Antibody Fv replacements against Prochlorococcus phosphofructokinase

Target, phosphofructokinase from Prochlorococcus (possibly a single domain): MKIVHLVISGLFAIMLWWQYPVLASEEIEFKTYMNSWNENIEKASRYLKEAEAEFKRGDELQGCVKQRQAAKYGIKGTESLIKAFEISESTSDLSNIQSGLDKWKELRDFC

Starting Fv, with heavy chain (HC) and light chain (LC) each numbered sequentially: VH: QVQLLESGGKLVKPGGSLRLSCAASGFTFSSYSMIWIRQAPGKGLEWISYIYGSNGRAIYADSLMGRFTISRDNAKNSLYLQMNSLRTEDTAVYYCAREGINSSGRTFITFAIDHWGQGTLVTVSS VL: DIVMTQSPLSLPVTPGEPASISCRSSQSFMPYFGRNLLEWYLQKPGQSPQLLIYLVSNRASGVPDRFSGSGSGTDFTLKISRVEAEDAGVYYCMQNDFFPATFGGGTKVEIK

A model of the two together, with the target as the first chain:
């Protein structure tokens, strides 16, 4: 099982989850987690851009509010991705996904 | 201005132990994750250890094999690296470094290393 | 661990001429954080490294515009449009997407 592409708003990456084999009995749960990942990472990307805009404008308080919002959705999405990869038994990528989760948590806690 | 100053590097025999320190100033130390990076003489850079600002959790490169411990004392604005069971291949300049969230004029959110200390030399030799 | 491979290892350059340094990763850089945390550092002779480029293509504060970064996927490039004497040193790429972060082997730029 390989991660081929990742769908991330503004980065032109697409994660094609139909490339990950799962048992028929687990297909709905897997798709539910993959859809959660895609939806939440898109929201996280929007809030990152909003945070950067607030920081550029010099509004540190609003920048940190938006940054924490981005991290909230990044954490939720990445936790969903971990569960999807556990269902598909795609365990070789879990350490890289964990690195991403750790960065979202640091972003949440920085402010 | 941000300053990072490492100390404690010296000659140590194989199997010995050594503790490196890094004094930080010019920023809110407790807010920043910190990194140890080393460079063997004539060789490239190696990321070796990382400690979160928020909760003090540590991450290590696998090459250390549990021999090193990173820690911080936020009240003293200090970062530490405890090195045990030293080997000749641990001979290097050790750099203290800061992870700079919002680097480069606070325009982008990134995790780049925006400040480095001058380094302290550790020599492991018989 | 992600392996970062730089080429060339050594790059002698005549002042005023362009320079190009390649960095290739052993895996795709499509990071789960949502940004490509690919960075370039310069270590001038006798000095600590300093940040040049972050997020593939953004210059750090105070870095001249003759430096530019580009790339995607596994292939990244640092370019210097007109090399100056002060640009001598060892250039390192680093991926910062996955723990442990990993540096390339370095490219020594020498001014002829």
């Amino acid at each position: 099982m390989k991660i081929v592409h990742l769908v991330i708003s503004g980065l032109f990456a697409i994660m094609l989850w139909w490339q990950y084999p799962v048992l028929a009995s687990e297909e709905i749960e897997f798709k539910t987690y993959m859809n959660s990942w895609n939806e939440n990472i898109e929201k996280a990307s929007r809030y990152l851009k909003e945070a950067e805009a607030e920081f550029k404008r010099g509004d540190e308080l609003q920048g940190c509010v938006k940054q924490r919002q981005a991290a909230k959705y990044g954490i939720k999405g990445t936790e969903s991705l971990i569960k999807a990869f556990e269902i598909s038994e795609s365990t070789s990528d879990l350490s890289n996904i964990q690195s991403g989760l750790d960065k979202w948590k640091e972003l949440r806690d920085f402010c | 201005q941000v300053q990072l100053l490492e100390s404690g590097g010296k000659l140590v025999k194989p199997g010995g132990s050594l503790r490196l320190s890094c004094a930080a100033s010019g920023f809110t130390f407790s807010s920043y994750s910190m990194i140890w990076i080393r460079q063997a003489p004539g060789k490239g850079l190696e990321w070796i250890s990382y400690i979160y600002g928020s909760n003090g959790r540590a991450i290590y490169a696998d090459s250390l094999m549990g021999r090193f411990t990173i820690s911080r004392d936020n009240a003293k604005n200090s970062l530490y690296l405890q090195m045990n069971s030293l080997r000749t291949e641990d001979t290097a300049v050790y750099y203290c470094a800061r992870e700079g969230i919002n680097s480069s004029g606070r325009t982008f959110i990134t995790f780049a290393i925006d400040h480095w200390g001058q380094g302290t030399l550790v020599t492991v030799s018989s | 661990d992600i392996v970062m491979t730089q080429s060339p290892l050594s790059l002698p350059v005549t002042p005023g001429e362009p320079a190009s340094i390649s960095c290739r990763s052993s895996q795709s850089f499509m990071p789960y954080f949502g940004r490509n945390l690919l960075e370039w550092y310069l270590q001038k002779p006798g000095q600590s490294p300093q940040l040049l480029i972050y997020l593939v293509s953004n210059r750090a504060s105070g870095v001249p515009d003759r430096f530019s970064g580009s790339g995607s996927g596994t292939d990244f490039t640092l370019k210097i449009s007109r090399v100056e004497a002060e640009d001598a040193g060892v250039y390192y790429c680093m991926q910062n997407d996955f723990f442990p972060a990993t540096f390339g082997g370095g490219t020594k730029v020498e001014i002829k």

All structures and binding outcomes here are computed predictions, with no affinity measurements behind them.

Step 1. HC I109T, LC F33L and LC D97E enter together. HC Ile109 lies against target Leu48, Glu52, Phe55, Gln67 and Leu107; LC Phe33 meets target Lys103, Trp104 and Leu107; LC Asp97 only grazes the target. Put simply, the trio is predicted to make this binder stick far less tightly. No reliable pose emerges. Polar threonine may suit that largely greasy patch poorly, but no replacement is isolated.

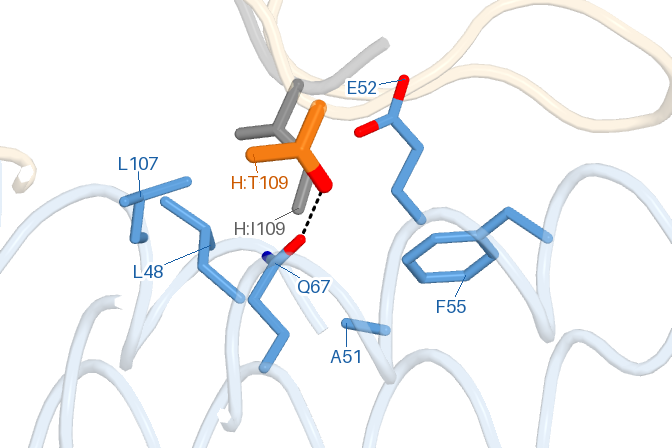
HC I109T near target Leu48, Glu52, Phe55 and Leu107, with the old side chain gray, the new orange and target residues blue. Each close-up shows one of several predicted models, with close polar atoms joined by dashes; the text goes by what most predictions agree on, which may be fewer bonds.

Step 2. HC I101V shortens a CDR-H3 side chain resting on target Glu106 and Phe110. In brief, predicted binding is much worse than the current lead's. The model cannot place the binder confidently, suggesting that even one carbon's worth of packing matters here.

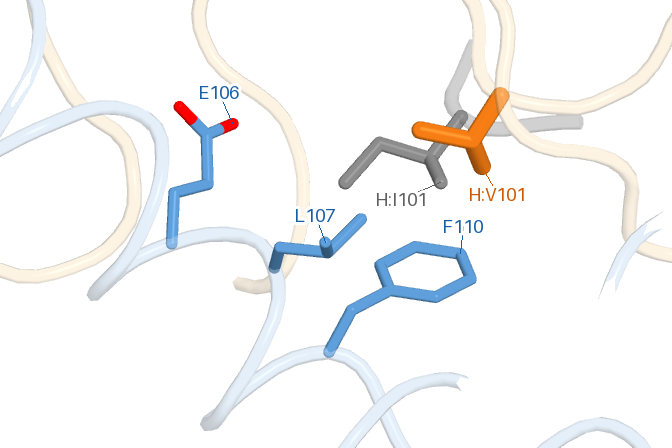
HC I101V beside target Glu106, Leu107 and Phe110.

Step 3. HC S31L accompanies LC Y32R and F98M. HC Ser31 brushes target Phe110, and LC Phe98 contacts target Asn96. LC Tyr32 covers target Trp37, Leu81, Asn96 and Ile97, its backbone hydrogen-bonding to Trp104. With these replacements, modelled association seems to deteriorate sharply. The pose is unresolved. Arginine's charge among hydrophobic residues is one possible cause.

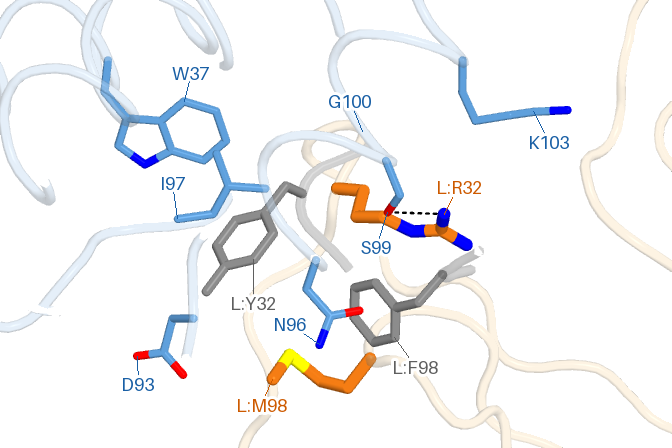
LC Y32R and F98M near target Trp37, Asn96, Ile97 and Ser99.

Step 4. HC R57L, E99R and I109E all alter charge. HC Arg57 forms a salt bridge with target Asp102, HC Glu99 sits near the like-charged target Glu106, and HC Ile109 occupies the Leu48/Phe55 patch on the target. Put simply, the binder is expected to hold far less tightly. No dependable complex forms. Losing a salt bridge and burying a carboxylate could outweigh any relief of repulsion.

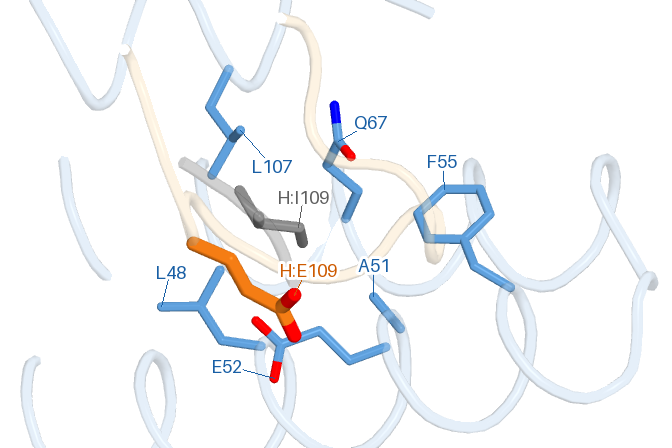
HC I109E, laid onto the earlier design's pose, near target Leu48, Glu52, Phe55 and Leu107.

Step 5. HC S54K and I101T join LC F33L. HC Ser54 skims target Asp109, HC Ile101 rests on target Glu106 and Phe110, and LC Phe33 lies along target Lys103, Trp104 and Leu107. Summed up, the prediction is much worse. Placement is again uncertain. Threonine, like valine in step 2, shortens HC 101, a plausible but unisolated cause.

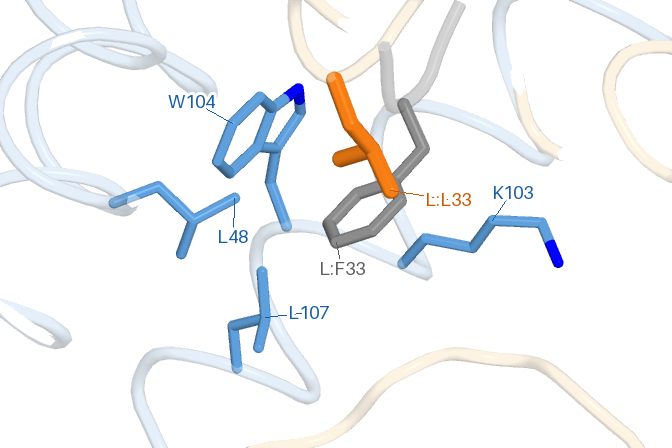
LC F33L near target Leu48, Lys103, Trp104 and Leu107.

Step 6. HC I109M alone changes the residue that touches target Leu48, Glu52, Phe55, Gln67 and Leu107 and hydrogen-bonds through its backbone to Glu52. With I109M, predicted association deteriorates greatly. The pose shifts, and methionine meets target Glu106, Leu107 and Phe110 instead. HC Ile101 loses target Glu106, while HC Phe108 takes over target Phe55 from HC Asn102. Isoleucine's branched shape apparently matters alongside its hydrophobicity.

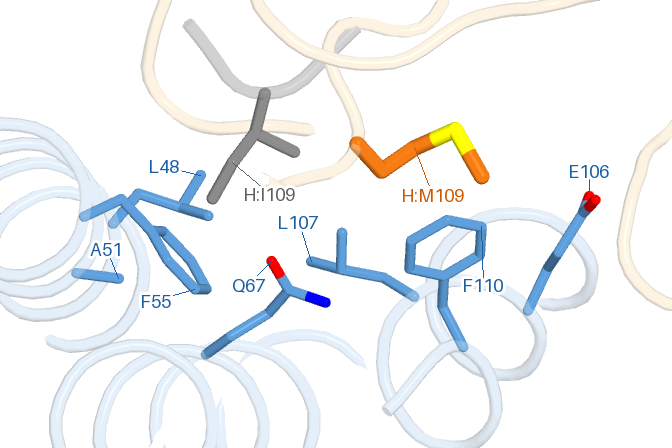
HC I109M among target Leu48, Phe55, Glu106, Leu107 and Phe110.

Step 7. HC Y52M and R106K come with LC F33R. HC Tyr52 leans on target Asp102 and Glu106, HC Arg106 scarcely reaches target Phe55, and LC Phe33 contacts target Lys103, Trp104 and Leu107. Put simply, the computed grip is far weaker. No trustworthy pose results. Arginine beside target Lys103 may be repelled, though losing the HC 52 ring could also contribute.

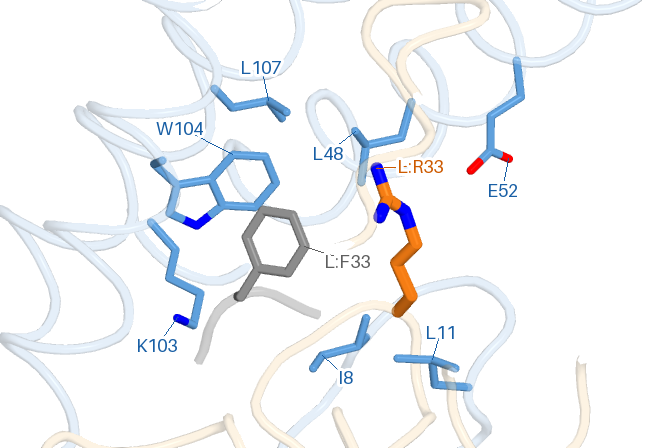
LC F33R, laid onto the earlier design's pose, near target Lys103, Trp104 and Leu107.

Step 8. LC F33L now stands alone, replacing the ring against target Lys103, Trp104 and Leu107. In a word, the prediction is neutral, and the current lead stays. Leucine keeps target Lys103 and Trp104, while HC Phe111 picks up target Leu107. The ring seems dispensable, which points toward the accompanying replacements in steps 1 and 5.

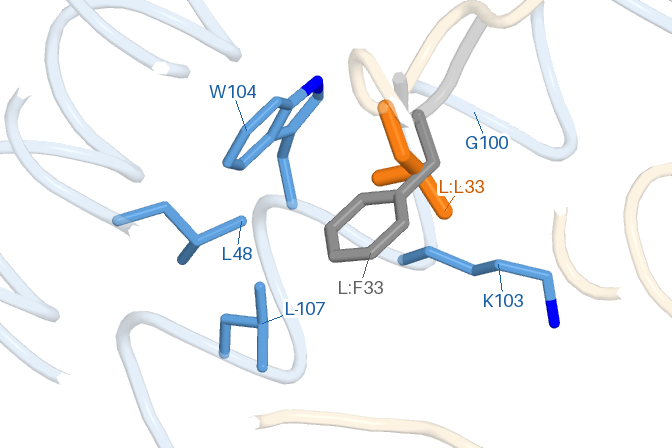
LC F33L beside target Gly100, Lys103, Trp104 and Leu107.

Step 9. HC Y52F combines with LC F98N and A101Y. HC Tyr52 contacts target Asp102 and Glu106, LC Phe98 contacts target Asn96, and LC Ala101 has no steady partner. With these three, predicted association seems to improve, and this becomes the current lead. In a shifted pose, HC Phe52 meets target Ser99, Asp102 and Lys103, LC Tyr101 hydrogen-bonds to target Lys103, and LC Asn98 only grazes target Asn96. The HC Gly53 and Ser54 backbones gain hydrogen bonds to target Glu106. These new bonds may outweigh lost packing on target Phe55 and Leu107, but credit cannot be divided.

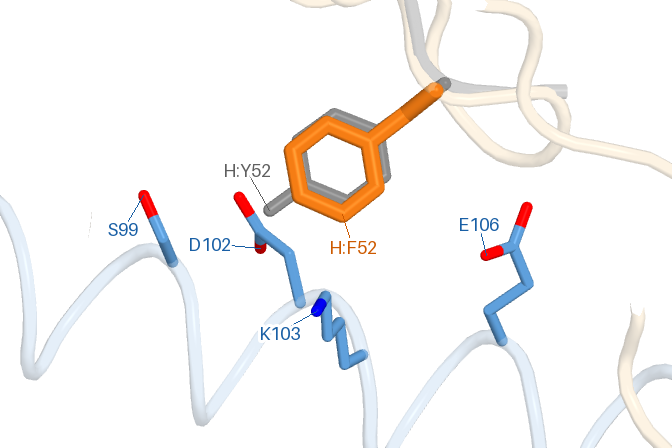
HC Y52F, with the old binder laid onto the new pose, near target Ser99, Asp102, Lys103 and Glu106.

Step 10. LC F99L replaces a CDR-L3 ring lying on target Ser99 and Lys103, at a position whose backbone bonds to target Asn96. Put simply, F99L is predicted to make this binder stick less tightly. Leucine keeps that bond but packs only against Asn96, and HC Ile109 loses target Leu48 and its Glu52 hydrogen bond. The broad ring may steady the whole interface.

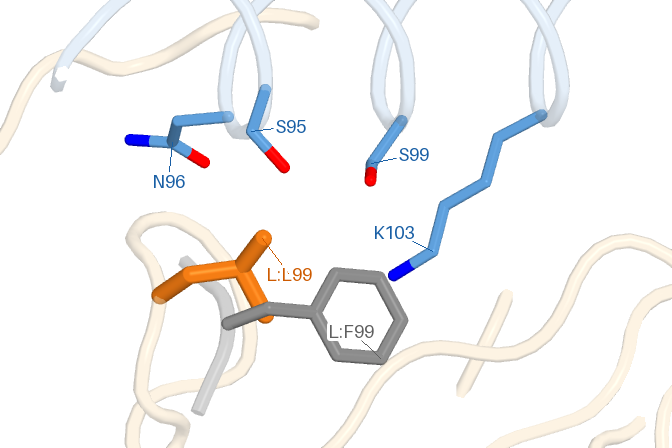
LC F99L near target Asn96, Ser99 and Lys103.

Step 11. LC F33M changes a CDR-L1 residue now touching target Lys103 and Trp104. In a word, predicted binding is better, and the replacement joins the current lead. Methionine has the same partners, so the contacts do not explain the gain; its flexible chain may simply fit more closely.

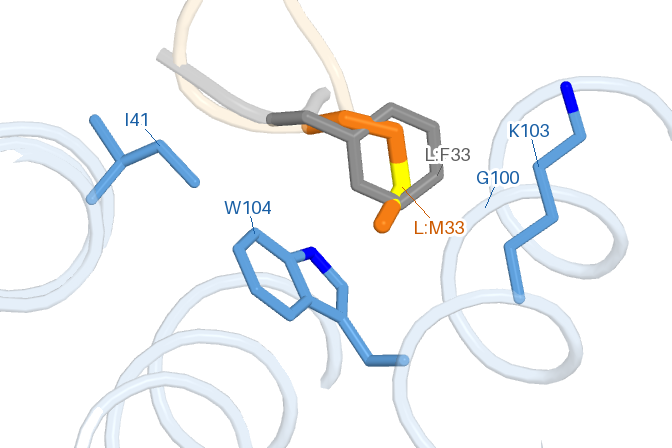
LC F33M near target Ile41, Gly100, Lys103 and Trp104.

Step 12. LC Y32L replaces the ring against target Leu81, Asn96 and Ile97. With Y32L, modelled association seems to improve, updating the current lead. Leucine keeps the backbone bond to target Trp104 and trades Leu81 for Gly100, while LC Met30 gains target Met15 and Ile97. A smaller hydrophobe probably lets the loop settle closer.

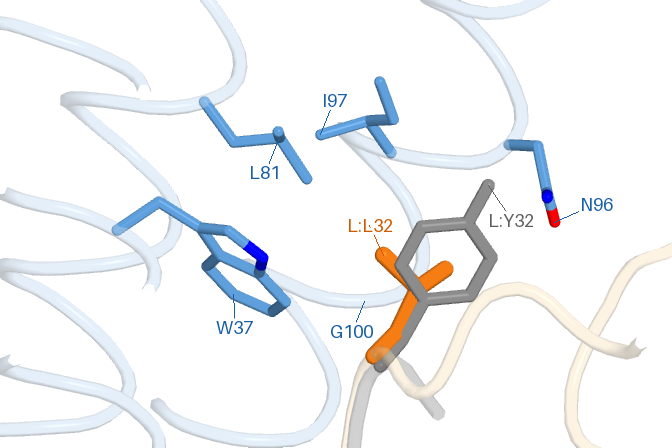
LC Y32L near target Trp37, Leu81, Asn96, Ile97 and Gly100.

Step 13. HC S33W enlarges a CDR-H1 residue that hydrogen-bonds to target Glu106. Put simply, the binder is expected to stick about as before, so the current lead stands. Tryptophan retains the bond and packs against target Lys103, Glu106 and Phe110. However, HC Tyr32 loses target Phe110 and HC Ile109 loses target Glu52, so gains and losses may cancel.

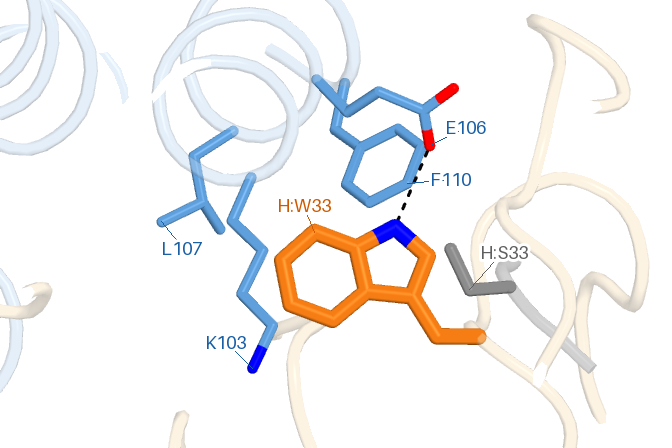
HC S33W beside target Lys103, Glu106, Leu107 and Phe110.

Step 14. HC S104D alters a CDR-H3 position with no steady target contact. In a word, the prediction is neutral, and the replacement is not kept. Aspartate finds no partner either, which probably explains the indifference, although LC Pro31 newly touches target Ala13.

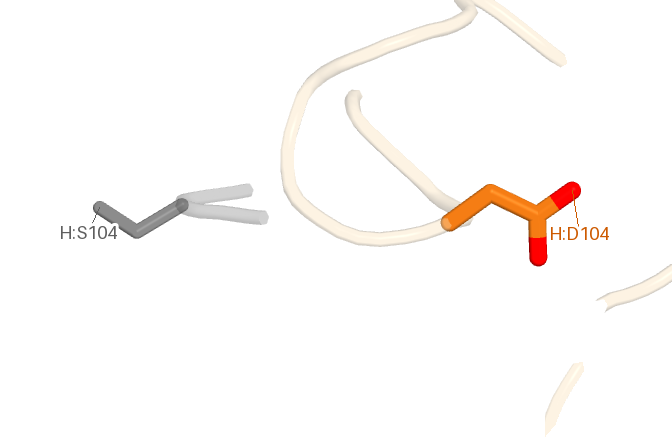
HC S104D, with the old binder laid onto the new pose and no target residue near enough to draw.

Step 15. HC Y32R, S33Y and F52I enter together. HC Tyr32 rests on target Phe110, HC Ser33 bonds to target Glu106, and HC Phe52 spans target Ser99, Asp102, Lys103 and Glu106. With these replacements, predicted association seems to deteriorate. HC Arg32 keeps target Phe110 and HC Tyr33 bonds to the target Asp102 backbone, but HC Ile52 has no steady contact. The HC Gly53 and Ser54 bonds to target Glu106 vanish. Losing the ring at HC 52 is a likely, though unisolated, cause.

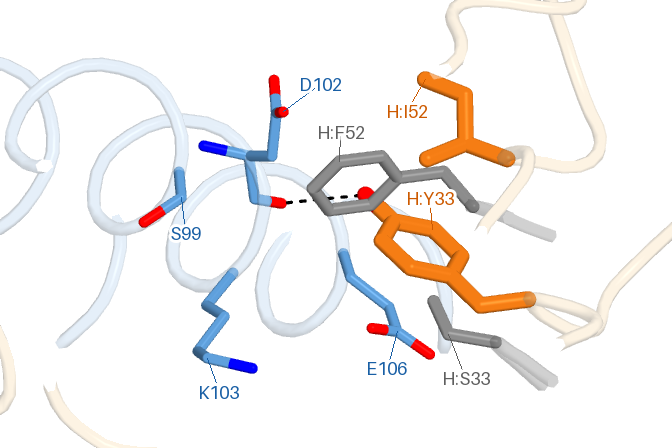
HC F52I and S33Y near target Ser99, Asp102, Lys103 and Glu106.

The best design comes from step 12 and carries HC Y52F with LC Y32L, F33M, F98N and A101Y. It is predicted to bind far better than the start, with a confidently modelled interface.

Final Fv: VH: QVQLLESGGKLVKPGGSLRLSCAASGFTFSSYSMIWIRQAPGKGLEWISYIFGSNGRAIYADSLMGRFTISRDNAKNSLYLQMNSLRTEDTAVYYCAREGINSSGRTFITFAIDHWGQGTLVTVSS VL: DIVMTQSPLSLPVTPGEPASISCRSSQSFMPLMGRNLLEWYLQKPGQSPQLLIYLVSNRASGVPDRFSGSGSGTDFTLKISRVEAEDAGVYYCMQNDNFPYTFGGGTKVEIK

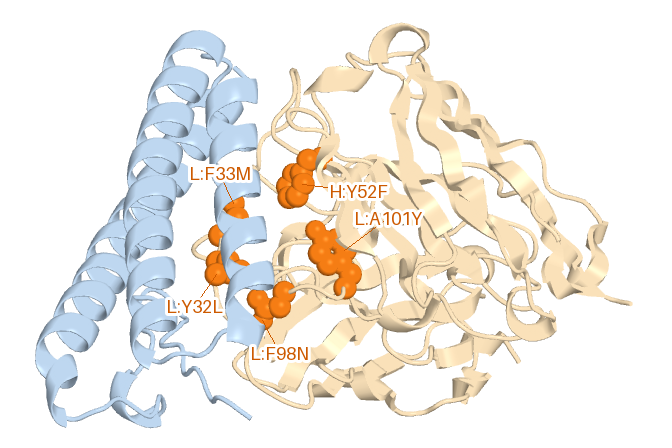
The whole final complex, target pale blue and binder pale orange, with side chains that differ from the start as orange spheres.

For this largely helical site, the predictions favor isoleucine at HC 109, against target Leu48, Phe55 and Leu107, and at HC 101, against target Leu107 and Phe110. They favor aromatic rings at HC 52 and LC 99, beside target Ser99 and Lys103, but leucine at LC 32 and methionine at LC 33, near target Ile97 and Trp104.

The favored design also pairs the target's charges: Glu52 with LC Arg35, Asp102 with HC Arg57, Lys103 with HC Glu99 and LC Tyr101, and Glu106 with HC Ser33 and the HC 53–54 backbone. The predictions argue against shortening HC Ile101, reshaping HC Ile109 or removing the LC Phe99 ring. Less certainly, since these changes come only in combinations, they disfavor charges at HC 109, LC 32 or LC 33 and nonaromatic residues at HC 52.